Side-chain swaps in a minibinder against a JAB domain protein

A tyrosine stood out on one helix of the target, offering a broad ring beside a row of acidic side chains. The target was a JAB domain-containing protein from Thermosphaera aggregans, and the binder was a 90-residue minibinder. All structures came from modelling, and every effect on binding was computed from them, with nothing measured.

Target sequence: MKYIEEISNKYTRRIGLLYRSILFVEDFIEDAECENVYVEPLNETLLINPVNCAGEVDNSVNHYSSIYELNVRISPVNRSFKELYMDIVKLYAEGLRPVIRSKLSLTIENRLEYFMGVTPKGVGFLLEGDVEKVRIPWVNTVLTVHTHPEEHPFPSLTDLETMVGSFTSRGIAHGIEAYTAGLIIYRVKPITLEELLFIKNIKKKNPFSYLNELGKVDSIRIAYL

Starting binder: SVTVDLAVEAAKILGRVAILFASPDGSDRFILRIFKKPEPSEKFALYQIRLFRQGEKIESVGADDEAAVRRKLDDFFARLAGRGMKLAST

This is the structural model for those sequences.
Amino acid sequence: MKYIEEISNKYTRRIGLLYRSILFVEDFIEDAECENVYVEPLNETLLINPVNCAGEVDNSVNHYSSIYELNVRISPVNRSFKELYMDIVKLYAEGLRPVIRSKLSLTIENRLEYFMGVTPKGVGFLLEGDVEKVRIPWVNTVLTVHTHPEEHPFPSLTDLETMVGSFTSRGIAHGIEAYTAGLIIYRVKPITLEELLFIKNIKKKNPFSYLNELGKVDSIRIAYL
Amino acid sequence: SVTVDLAVEAAKILGRVAILFASPDGSDRFILRIFKKPEPSEKFALYQIRLFRQGEKIESVGADDEAAVRRKLDDFFARLAGRGMKLAST
């Protein structure tokens, strides 16, 4: 893999903020035993409205604010935190997809594979690699996307392996950009053990079935772009 | 058991796992939830194990490491089996 460039802009910074907000809520809601948490992610502040928490709210806010590097305030906001997962996909589509698709002709014509990711701190990066090289999954990324030389963005065995590694490390999304379309597979809640094992076993099936099998997983969604 | 081993590993790797138990007719339901904090705390155990019956928390216990989680899960599984509960899908 060859590092090409850093992509740091308003989209990657917003993706990083939303990701840390999602991780905050996932841990906070579990630890403080809340029925729900409403949110409003601002530029420097995450507003939260925790509902019916059986645990220690103030201690949990302080603990997870420190871990995820957020300025968190309790406020009567009413937006569902579950919207934040798709918002990350929308930010990718709007601000990052044009960048990686600009490399697609090199993938189709010269068989150069391009990989894009965003870190929890909102740093985007672009890598170039050989399509025949074995890759290590990106475990510290919010999202990963790669270009595909085939006409349609059907997931490969490598895509399944990347998804397993990413979701195990709490990543949000994995995408494939091909000539006809982009495909983003993203989670909308914490992945369960049963779901992770199910995804691992998809690789034992006919590759033409991968998308249909992924569609059976409750915690993930498939977006065509 | 293999299920306890998998639950300990899932809690370590995923940070959370929920295990559903139900009576054979489905009328009595328990959920065992394990949460591993992302970082240690001086006040609280690294892992928290909570048992819910019909949505109400009836037990909560901390565990400082994997070995303690395993011992507590072995105990929970044995007591639930003694109540006639079976593992169920979530």

That tyrosine, Y64, lay against the binder's F35 and P38. The binder's R16, R33, K37, R50 and K57 faced the acidic row of the target, E26, D27, E30, D31 and E33, while its first helix rested on the target's T168, L193 and L196. Each mutant carried one binder swap and was compared with the running best, initially the starting design.

The F35L variant was predicted to bind far less strongly. On the binder's second strand, F35 had packed against the target's D27, E30, D31 and Y64. With leucine, no reliable pose emerged. Leucine is hydrophobic too, but it probably could not cover the same surface as a flat ring.

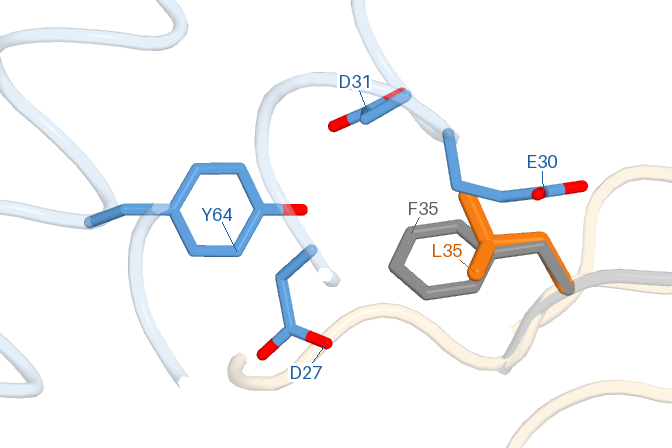
F35L laid onto the earlier pose, with the old side chain gray, the new one orange and the target's D27, E30, D31 and Y64 blue. The close-ups each come from a single predicted structure, whose polar contacts are dashed; the discussion ignores those that don't recur across predictions.

Following K57N, the target was expected to be bound much worse than by the running best. K57, on the fourth strand, had lain against the target's E33 and formed a salt bridge with it. Asparagine is shorter and neutral, which may explain why this mutant could not be placed with confidence.

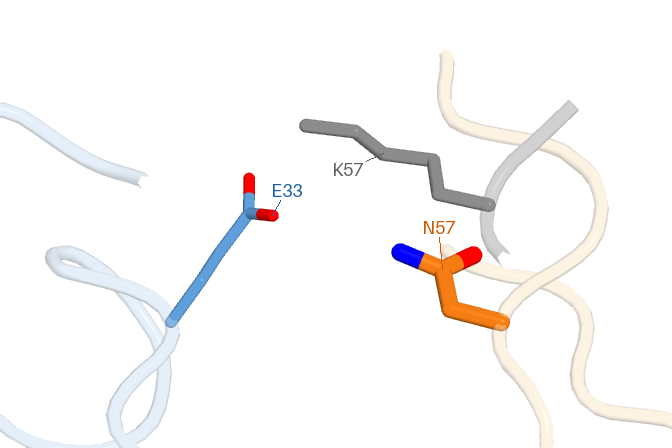
K57N beside the target's E33.

The P40S variant's predicted engagement with the target faded sharply. P40, in the binder loop after the second strand, had only grazed the target's H63. Serine made no lasting contact, and the binder's F35 lost its packing on the target's Y64. Proline restricts the backbone, so its value may have lain in shaping the loop.

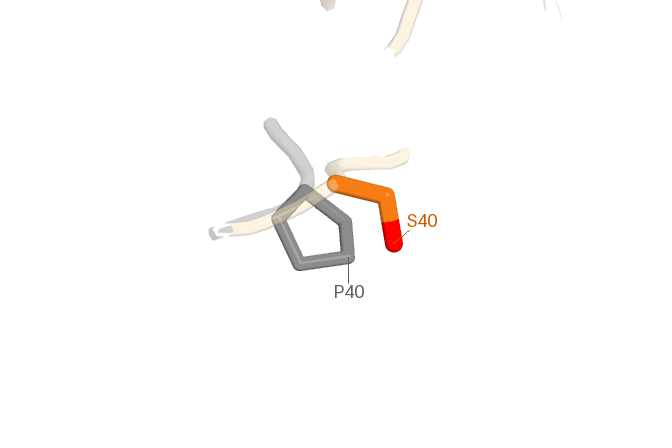
P40S, with no target residue near enough to draw.

For the R16V variant, the modelled interface bound far worse. From the first strand, R16 had formed a salt bridge with the target's D27, hydrogen-bonded to the backbone of E26 and packed on P190, despite the like charge of the target's R170 nearby. Valine lacks both the reach and the charge for that arrangement, and the mutant had no dependable pose.

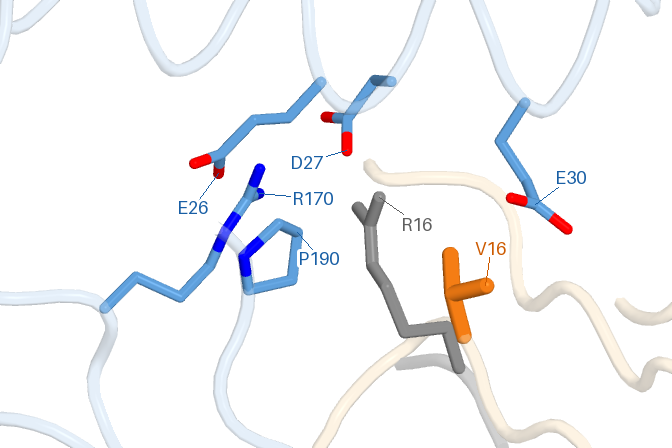
R16V laid onto the earlier pose, with the target's E26, D27, E30, R170 and P190.

Carrying F35Q, the binder formed a predicted interaction much weaker than that of the running best. Glutamine could in principle hydrogen-bond to the acids that phenylalanine had covered, but the binding mode became uncertain. A flexible polar chain was apparently no better a substitute for the ring than leucine.

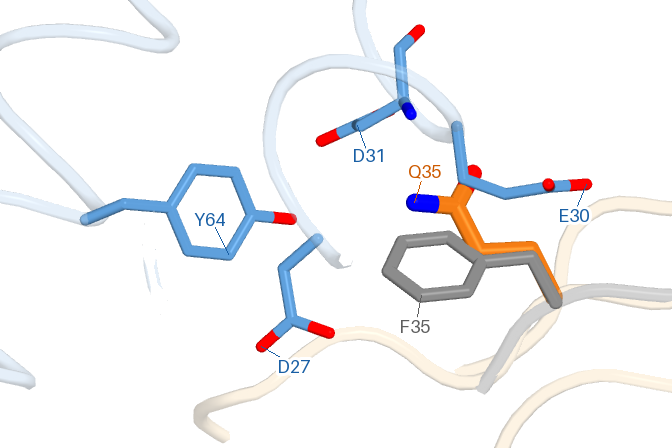
F35Q laid onto the earlier pose, with the target's D27, E30, D31 and Y64.

The P38A variant was computed to bind far less strongly. In the binder's loop, P38 had nestled against the target's Y64 and I67, and alanine left no convincing complex. The swap removed nonpolar surface and freed the backbone at once, so either change could have been responsible.

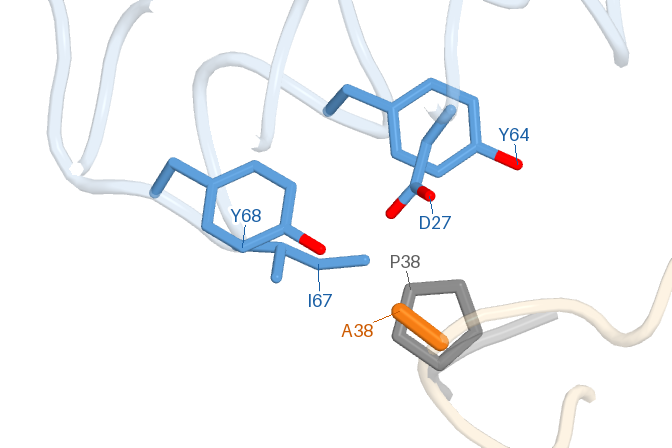
P38A near the target's D27, Y64, I67 and Y68.

After L14H, predicted binding fell well below that of the running best. L14, on the first helix, had packed against the target's T168, L193 and L196. Histidine brought polar ring nitrogens to this largely oily patch, a likely reason that the mutant found no trustworthy pose.

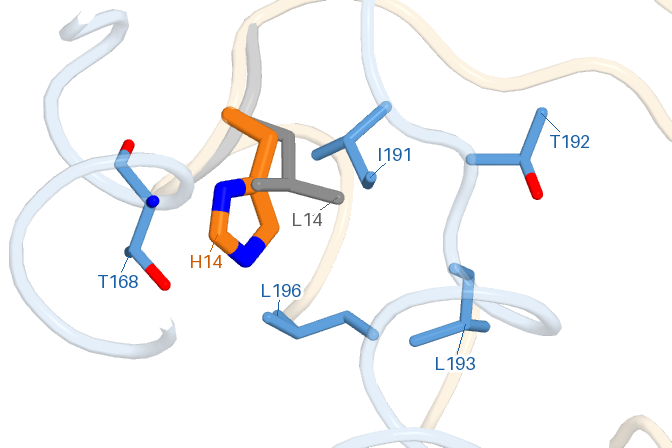
L14H laid onto the earlier pose, with the target's T168, I191, T192, L193 and L196.

The F35H variant's engagement with the target dropped steeply in the prediction. Histidine kept a flat ring at the position facing the target's Y64 and neighbouring acids, yet its placement remained doubtful. Taken with leucine and glutamine, this suggested that the position needed size, flatness and a nonpolar face together.

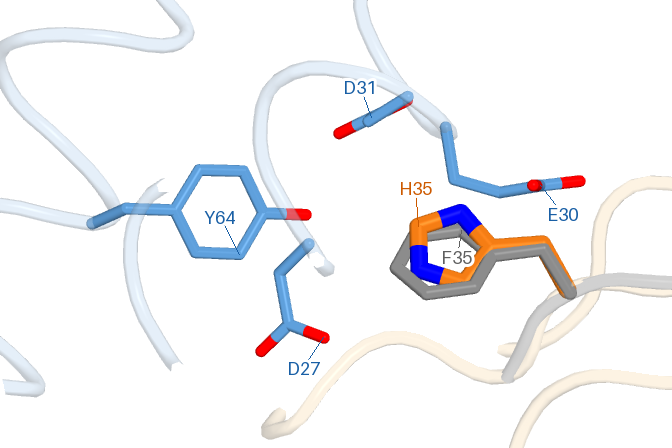
F35H laid onto the earlier pose, with the target's D27, E30, D31 and Y64.

For R16F, the interface was predicted to bind much worse. Phenylalanine restored the bulk that valine lacked, but again no reliable pose resulted. Neither side chain could pair with the target's D27 or donate a hydrogen bond to the backbone of E26, which pointed to arginine's charged tip as the missing feature.

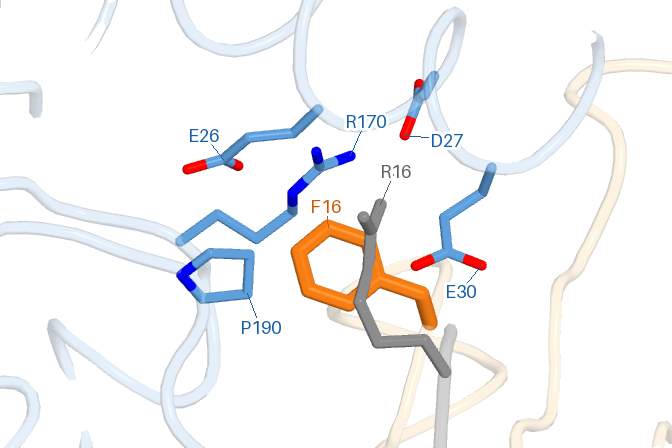
R16F among the target's E26, D27, E30, R170 and P190.

Carrying E39F, the binder was expected to hold the target far more weakly than the running best did. E39, in the loop, had packed on the target's I67. An aromatic ring might seem a good partner for isoleucine, but the model could not settle on a complex. The earlier contact did not explain this loss.

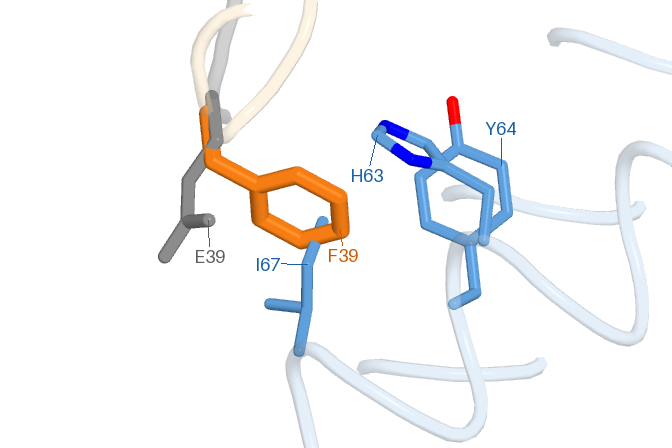
E39F laid onto the earlier pose, with the target's H63, Y64 and I67.

The E39K variant was also predicted to bind far less strongly. Lysine packed on the target's H63 where glutamate had packed on I67, and the binder's F35 lost contact with the target's Y64. Both replacements at this position may have disturbed how the loop sat. An acidic target evidently did not guarantee a benefit from added positive charge.

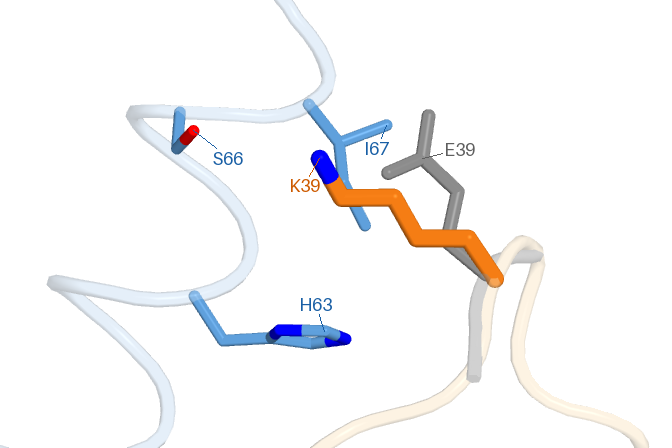
E39K near the target's H63, S66 and I67.

Following R50H, the computed hold on the target was much poorer than the running best's. From the third strand, R50 had hydrogen-bonded to the backbone of the target's E30 and D31, formed salt bridges with D31 and E33, and packed on E33. Histidine, shorter and mostly neutral, probably could not span this network, and the pose became unreliable.

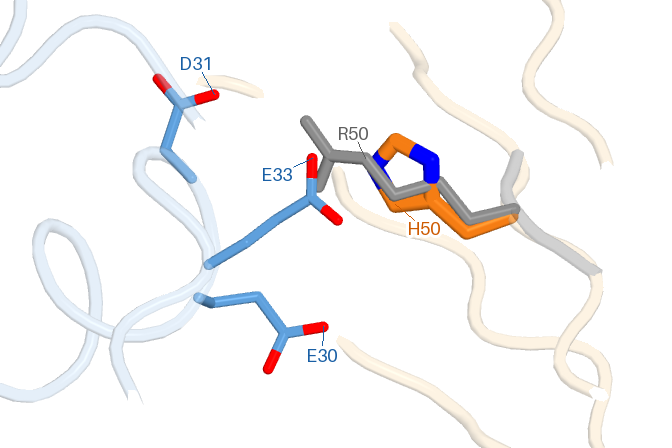
R50H laid onto the earlier pose, with the target's E30, D31 and E33.

The I19L variant's predicted engagement with the target intensified, and it became the running best. Neither isoleucine nor leucine at this first-strand position touched the target consistently, so direct contacts did not account for the gain. Moving the side chain's branch point may have adjusted the binder's own packing.

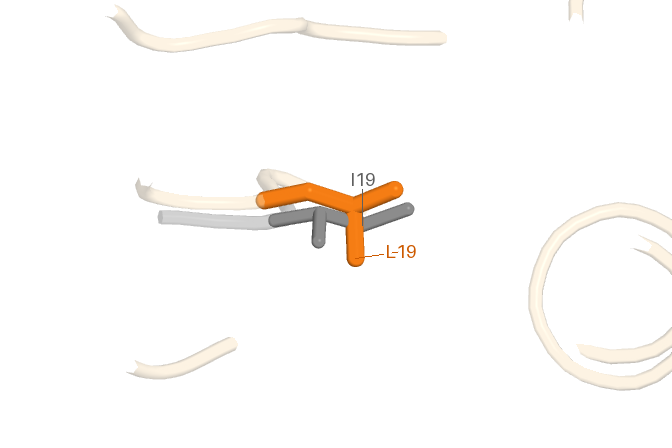
I19L, with no target residue near enough to draw.

For R50N, made on the I19L design, the modelled interface bound far worse. Asparagine hydrogen-bonded to the target's E33, but arginine's salt bridges and backbone hydrogen bonds were gone. The binder's I13 and L14 gained packing on the target's T168 and L196, respectively. Meanwhile its F35 came off the target's Y64, E39 lost a backbone hydrogen bond to H63, and F44 left N59. As with histidine, a shorter side chain without a firm positive charge seemed unable to anchor this region.

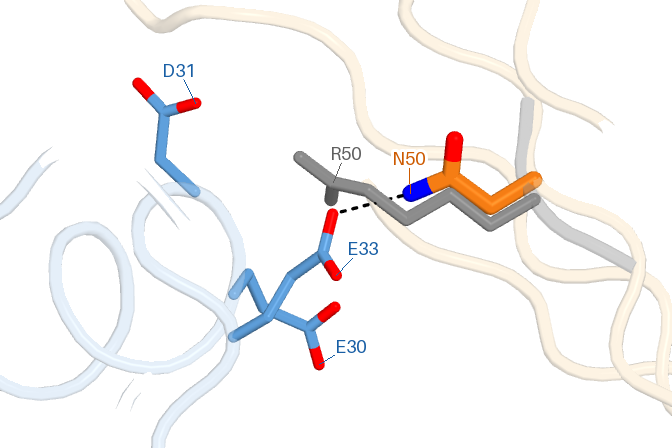
R50N beside the target's E30, D31 and E33.

Carrying K37R alongside I19L, the binder formed a predicted interaction stronger than that of the running best, and the swap was kept. Arginine preserved this loop position's salt bridge to the target's D31. The binder's L14 gained packing on the target's L196, and F44 on S60 and H63, although R50 lost its hydrogen bond to the backbone of D31. Arginine's longer, broader tip may have held the same acid while letting the binder settle differently.

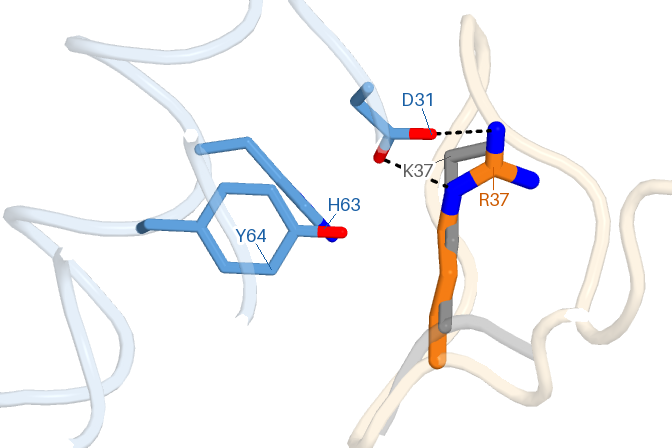
K37R near the target's D31, H63 and Y64.

The best design overall was I19L/K37R. It was predicted to bind far better than the start, with a confidently modelled interface.

Final binder: SVTVDLAVEAAKILGRVALLFASPDGSDRFILRIFKRPEPSEKFALYQIRLFRQGEKIESVGADDEAAVRRKLDDFFARLAGRGMKLAST

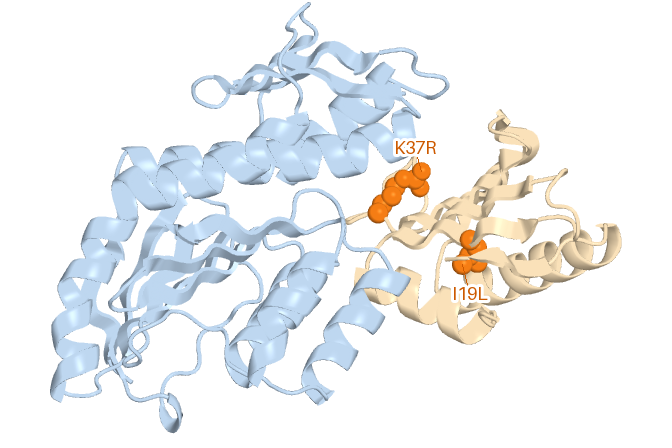
The final complex, with the target pale blue, the binder pale orange and the side chains changed from the start as orange spheres.

The predictions favored long, positively charged binder side chains along the target's acidic row: arginine at 16 for D27 and the E26 backbone, arginine at 50 for D31, E33 and the E30 backbone, lysine at 57 for E33, and arginine over lysine at 37 for D31. The binder's R33 also paired with the target's E30, though it was never varied.

Beside these charges, the models preferred phenylalanine at binder position 35 against the target's Y64, proline at 38 against Y64 and I67, and leucine at 14 on the patch around L193. They also favored keeping the loop's E39 and P40, and leucine at 19 away from the interface. The changes they argued against were shortening or neutralizing the basic side chains, replacing the phenylalanine ring, putting a polar group on the leucine patch, and loosening the proline-bearing loop.